Student: The target is protein BofC from Bacillus subtilis, or possibly one domain of it: AEVEHYEPLQVHVQLEKVYLDGDVSIEHKHEKVFSMDDFWAAYAGWTLVEQKKGYVLFRKQMDDISPLSKVNGYIGVSDNGVISTFHGRPEPASEPIQSFFQIDLERLESHMQKNLLKGIPFRTKAEFEDVIEHMKTYSG

The starting design is a nanobody: QLQLVESGGGLVQAGGSMRLSCAASRNIGNTLMGWHRQAPGKQRELVAKIARSITYDADSVKGRFTISRDNTKNTVYLQMNSLKVEDTAVYYCAAWSSSERQGYWGQGTQVTVSS

Backbone model:
């Protein structure tokens, strides 16, 4: 009987978790792969985004806000009324984590206008989704 | 590149008023603009923001300071009334430009409130 020898492939694995608030966590792993079937099975819950010789990028959409946002997440606006997420209260010079959609700020009630400019804290998925869904009614 | 130049600072007695100006090098109509301040030994803090016509004032200055803009002059203003010694700081104008994906700060203007 024939005996086949398989030399392990060295693979740099990059894992990206994408959160609802737009934050992305990145992890790098270096693996010896003895079987590609076993390798794909180990990452079955991930989406293959990019594959090169010795490198794969996997991405997973998380059904949660990021750990950093649970500590210090805010919803505010960038210019032109674009609803965005931030770590820390939004400042004019701050870059948002993610921009979502434009709203007509002038249609909001006065207290909501001020809250949005100040930055609306969110600490849970439910809080994030409530604010986002409310703001969507002013998109357009 | 956007340039911001503050003016209008100086020495004023407590209880007095002062108006700061921030001249922008180009049209600022839809740009998010704001004023920050930094007192000696303290961290920079937000004072006021303006997005088109919608404004926000920090609690420490609410009722006393008003931000406004005149787009025909590419200028943002900070009207400061009922000034207190604790308002003494360097005041900075700031902007965020999403088209350039960059924030901008002016060089600052000193406001000194004497008792």
């Amino acid at each position: 009987a024939e005996v086949e020898h398989y030399e392990p492939l060295q693979v740099h694995v990059q894992l990206e978790k994408v959160y609802l608030d737009g934050d992305v966590s990145i992890e790098h792993k270096h693996e010896k792969v003895f079987s590609m079937d076993d390798f794909w099975a180990a990452y079955a819950g991930w989406t293959l985004v990019e594959q090169k010789k010795g490198y794969v990028l996997f991405r997973k959409q998380m059904d949660d806000i990021s750990p950093l946002s649970k500590v210090n997440g805010y919803i505010g606006v960038s210019d032109n009324g674009v609803i965005s997420t931030f770590h820390g209260r939004p400042e004019p010079a701050s870059e948002p984590i993610q921009s979502f959609f434009q709203i007509d700020l002038e249609r909001l009630e006065s207290h909501m206008q001020k809250n949005l400019l100040k930055g609306i804290p969110f600490r849970t998925k439910a809080e994030f989704e409530d604010v986002i869904e409310h703001m969507k009614t002013y998109s357009g | 590149q956007l340039q911001l130049v503050e003016s209008g600072g100086g020495l004023v007695q407590a209880g007095g008023s002062m108006r700061l100006s921030c001249a922008a090098s180009r049209n600022i109509g839809n740009t998010l603009m704001g004023w920050h301040r930094q007192a000696p030994g303290k961290q920079r803090e937000l004072v006021a923001k303006i997005a088109r016509s919608i404004t926000y004032d920090a609690d420490s200055v609410k009722g006393r300071f008003t931000i406004s803009r005149d787009n025909t002059k590419n200028t943002v203003y900070l009207q400061m009334n009922s000034l207190k010694v604790e308002d003494t700081a360097v005041y900075y104008c700031a902007a965020w430009s999403s088209s350039e994906r960059q924030g901008y700060w002016g060089q600052g203007t000193q406001v000194t409130v004497s008792s």

Numbering runs sequentially along each chain, without an antibody scheme. How does the nanobody sit on BofC?

Tutor: Its placement is uncertain, so none of its contacts can be trusted. The structures here are models, and every effect on binding is computed rather than measured. Each mutant is built on the running best and compared with it, beginning with this design.

Student: What does asparagine in place of Ser98, in the binder's CDR3, do?

Tutor: It probably ranks lower. Asparagine is also polar, though larger, and without a reliable placement I can't tie the result to a contact.

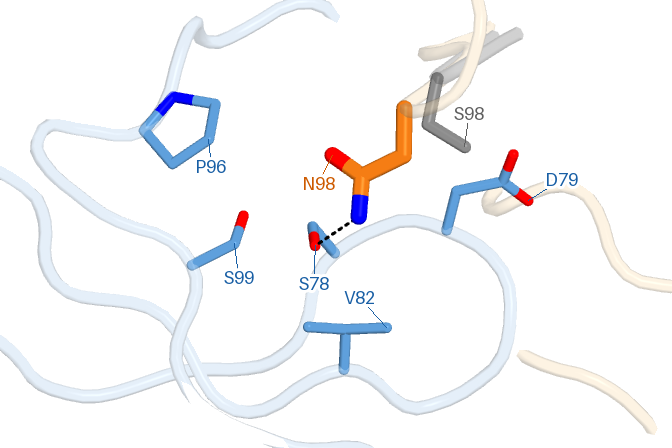
Asparagine (orange) in place of binder Ser98 (gray), with target residues including Ser78, Asp79 and Pro96 in blue. Each close-up shows one of several predicted models, with close polar atoms joined by dashes; the description keeps to bonds found in a majority of the models.

Student: And threonine in place of Ile54, in CDR2?

Tutor: Predicted binding is reduced. Threonine offers less hydrophobic surface, which may matter, but the binder's position remains unsettled.

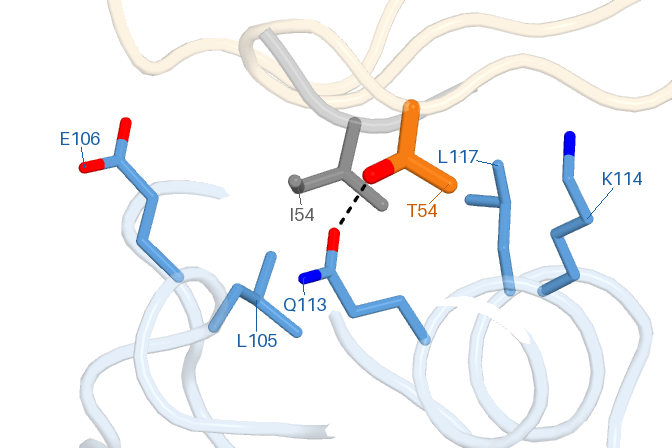
Threonine in place of Ile54, with target Leu105, Gln113 and Leu117.

Student: Isoleucine in place of Trp96, in CDR3?

Tutor: That is predicted to weaken binding. A broad aromatic ring gives way to a smaller, branched side chain, with no dependable contacts to compare.

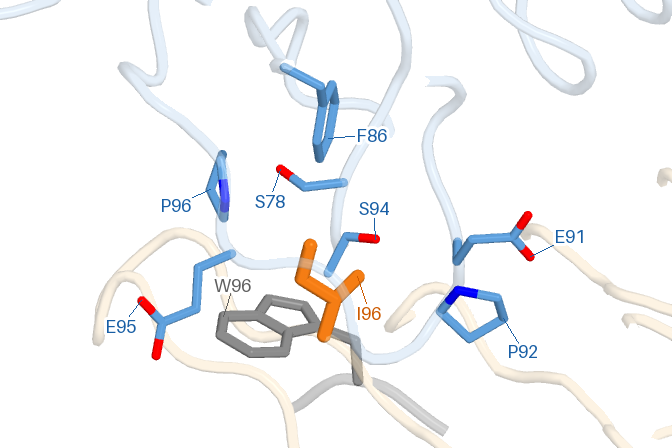
Isoleucine in place of Trp96, with target Ser94, Glu95 and Pro96.

Student: What about serine in place of Gly103, also in CDR3?

Tutor: Predicted binding is essentially unchanged. A small side chain seems tolerated, though the placement stays uncertain, and the change isn't kept.

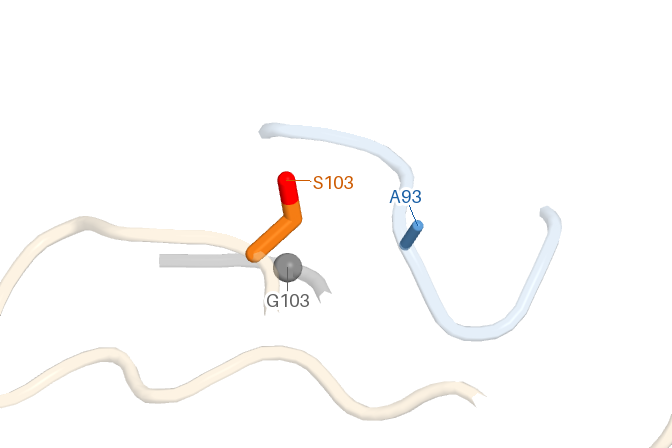
Serine in place of Gly103, with target Ala93.

Student: Leucine in place of Trp96?

Tutor: It ranks lower, again without a clear placement. Since neither leucine nor isoleucine substitutes for tryptophan, hydrophobicity alone seems insufficient here.

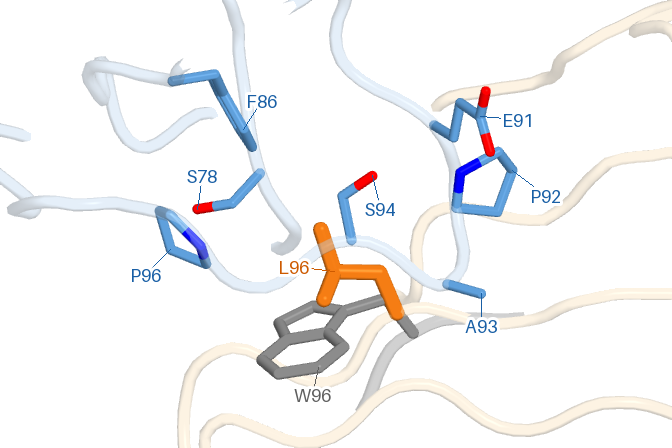
Leucine in place of Trp96, with target Ala93, Ser94 and Pro96.

Student: Glutamine in place of Thr55, in CDR2?

Tutor: Predicted binding is probably reduced. Glutamine is longer and more flexible, but the model is too uncertain to supply a reason.

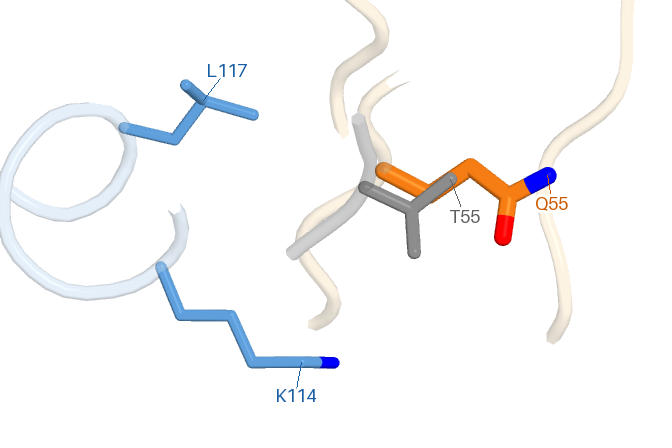
Glutamine in place of Thr55, with target Lys114 and Leu117.

Student: How does tyrosine in place of Thr31, in CDR1, fare?

Tutor: It is predicted to diminish binding. The ring adds bulk, though no trustworthy contacts show whether that is the cause.

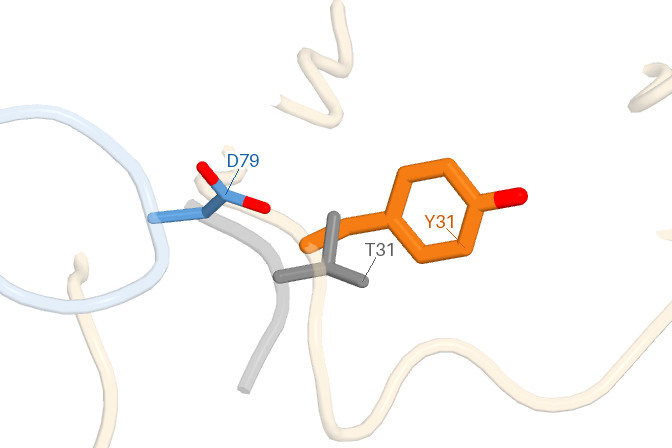
Tyrosine in place of Thr31, with target Asp79.

Student: Methionine in place of Ile54?

Tutor: This mutant ranks lower, and its placement is unresolved too. Taken with threonine, it suggests that both isoleucine's shape and its hydrophobicity matter.

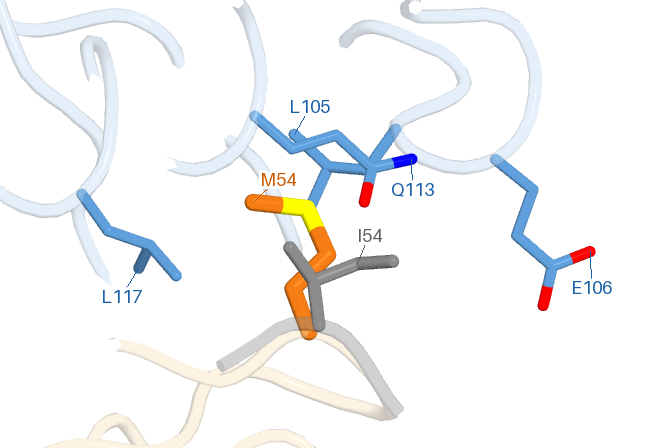
Methionine in place of Ile54, with target Leu105, Gln113 and Leu117.

Student: Aspartate in place of Tyr56, in CDR2?

Tutor: Predicted binding is greatly improved, and this becomes the running best. The binder now takes a credible position, with Asp56 resting against target Leu117 and Lys118 and forming a salt bridge to that lysine. Neutral tyrosine cannot make this charge pair, which plausibly anchors the loop.

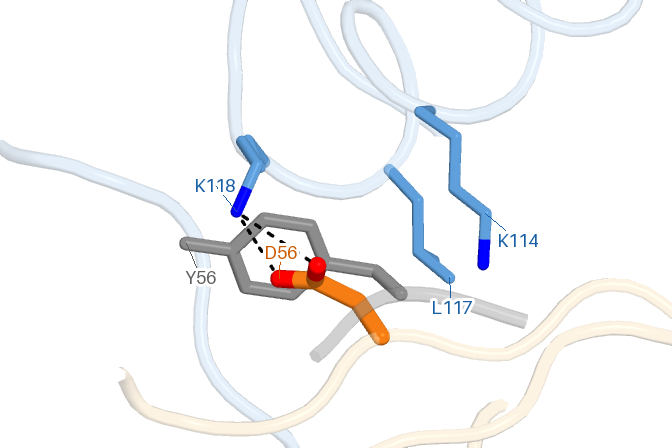
Aspartate in place of Tyr56, with target Lys114, Leu117 and Lys118.

Student: Isoleucine in place of Met33, in CDR1?

Tutor: It ranks higher and is carried forward with Asp56. Both side chains only graze target Pro92, so the contacts don't explain the gain.

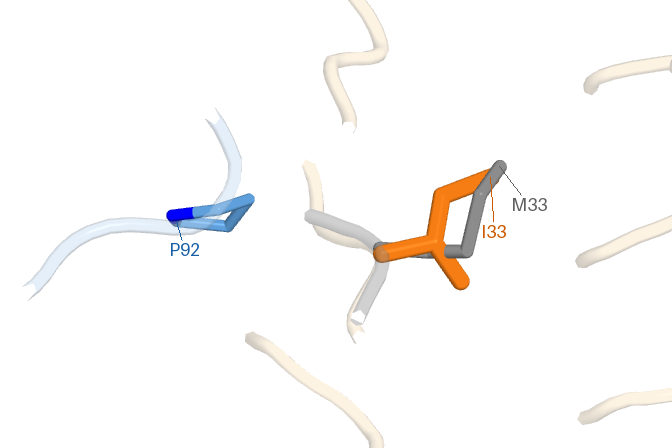
Isoleucine in place of Met33, with target Pro92.

Student: What happens with leucine in place of Arg52, in CDR2?

Tutor: Predicted binding is reduced. Arginine makes only slight contact with target Glu106, whereas leucine lies against target Leu105, and binder Ile54 gains contact with target Leu117. However, binder Ser53 loses its hydrogen bond to Glu106. Giving up that bond and a positive charge near the glutamate may outweigh the added packing.

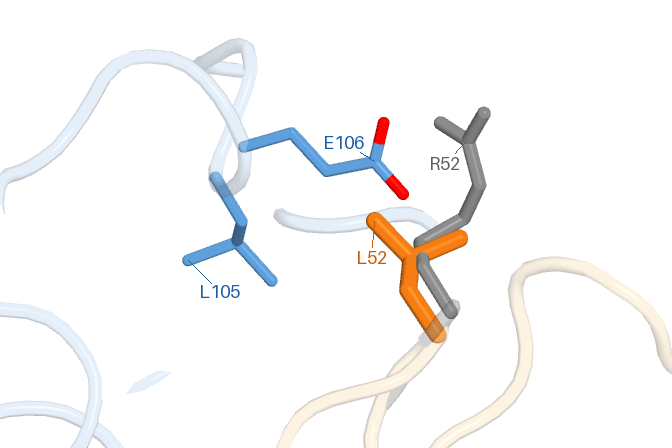
Leucine in place of Arg52, with target Leu105 and Glu106.

Student: And tyrosine in place of Asp56, restoring the original residue?

Tutor: That ranks lower. Tyrosine still meets target Leu117 and Lys118, but the salt bridge disappears, as does binder Lys49's packing against Leu117. Binder Leu32 and Ile54 gain packing with target Val77 and Leu117 respectively, and binder Thr55 gains a hydrogen bond to target Lys114. Apparently these don't make up for the losses.

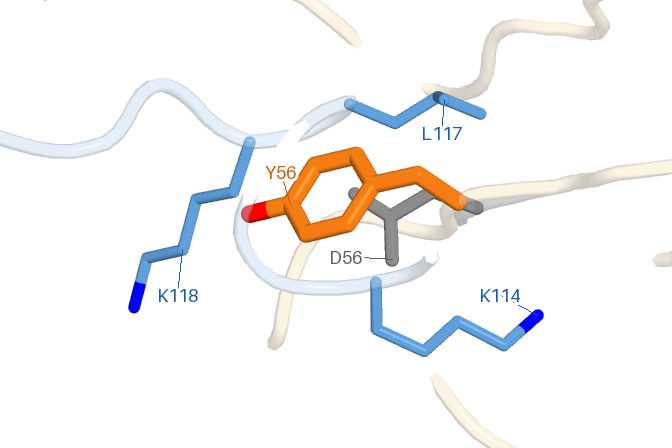
Tyrosine in place of Asp56, with target Lys114, Leu117 and Lys118.

Student: Leucine in place of Ala51, in CDR2?

Tutor: This is predicted to strengthen binding, and it joins the running best. Alanine scarcely reaches target Leu105 and Leu117, while leucine settles against target Val77 and Leu105. Binder Ile54 also gains packing with Leu117. Better coverage of this hydrophobic patch seems to outweigh losing the hydrogen bond from binder Ser53 to target Glu106.

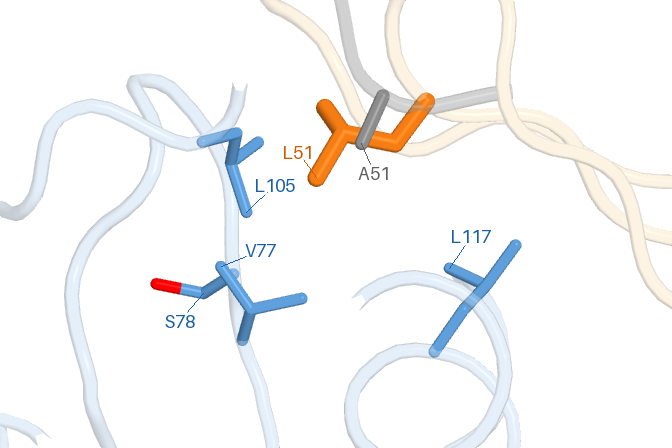
Leucine in place of Ala51, with target Val77, Leu105 and Leu117.

Student: Tryptophan in place of Gly34, in CDR1?

Tutor: Predicted binding is sharply reduced. Glycine just brushes target Pro92. Tryptophan presses against target Glu91 and Pro92, while binder Leu46 loses its packing with both and binder His36 loses its hydrogen bond to Glu91. Binder Lys62 also comes near the like-charged target Lys114. New hydrogen bonds link the binder's Leu32 backbone to target Asp79 and binder Ser53 to target Glu106, but the ring seems to displace more useful contacts.

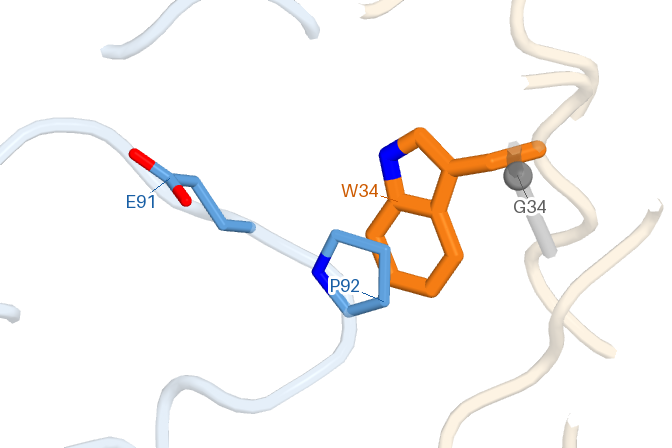
Tryptophan in place of Gly34, with target Glu91 and Pro92.

Student: What about tyrosine in place of Asp56 now that the binder has Leu51?

Tutor: It is predicted to diminish binding here too. Packing against target Leu117 and Lys118 persists and only the salt bridge is lost, which points more directly to the value of the charge.

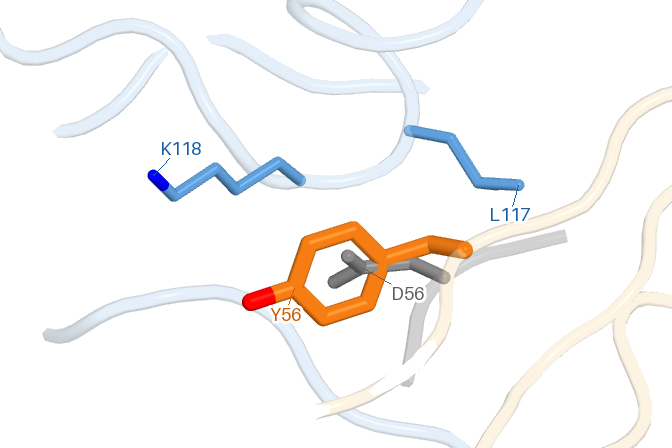
Tyrosine in place of Asp56, with target Leu117 and Lys118.

Student: Phenylalanine in place of Ala94, in CDR3?

Tutor: It ranks far lower. Alanine already sits against target Pro92, and phenylalanine reaches target Ala93 as well, while binder Asp56 gains a salt bridge to target Lys114. But binder Asn30 loses its backbone hydrogen bond and packing with target Asn80, and the bond from binder His36 to target Glu91 breaks. The bulk probably shifts the binder away from those partners.

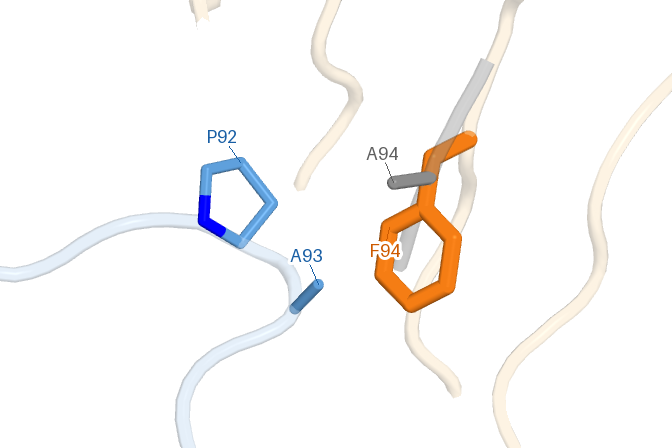
Phenylalanine in place of Ala94, with target Pro92 and Ala93.

Student: Which design is best overall?

Tutor: The one with isoleucine in place of Met33, leucine in place of Ala51 and aspartate in place of Tyr56. It ranks far higher than the start, and its interface is predicted with moderate confidence: QLQLVESGGGLVQAGGSMRLSCAASRNIGNTLIGWHRQAPGKQRELVAKILRSITDDADSVKGRFTISRDNTKNTVYLQMNSLKVEDTAVYYCAAWSSSERQGYWGQGTQVTVSS

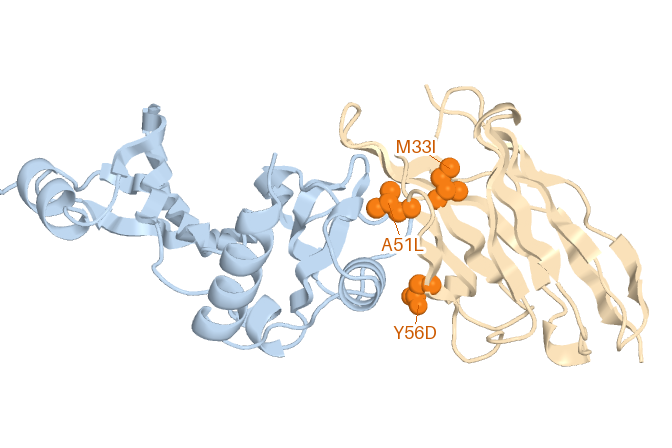
The whole final complex, with the target pale blue, the binder pale orange and the side chains that differ from the start as orange spheres.

Student: So what does this target want from a binder?

Tutor: The predictions favor a CDR2 that combines complementary charges with hydrophobic packing. Binder position 56 wants aspartate opposite target Lys118, and position 52 prefers arginine, which forms a salt bridge with target Glu106 in the final model. Binder Leu51 and Ile54 together cover target Val77, Leu105 and Leu117.

Along the target loop from Pro90 to Pro96, the predictions favor the broad ring of binder Trp96 and small residues at binder positions 34 and 94. These appear to leave room for binder His36 and Leu46 to meet target Glu91 and Pro92. Isoleucine is preferred at binder position 33, for unclear reasons. Binder Asn30, Lys49, Thr55 and Ser98 add modelled hydrogen bonds, and binder Trp105 touches target Ala93.

The predictions argue against large aromatics at binder positions 34 and 94, aliphatic substitutes for Trp96, and trading the charges at 52 and 56 for packing. A new contact seems to help only when it is worth more than those it displaces.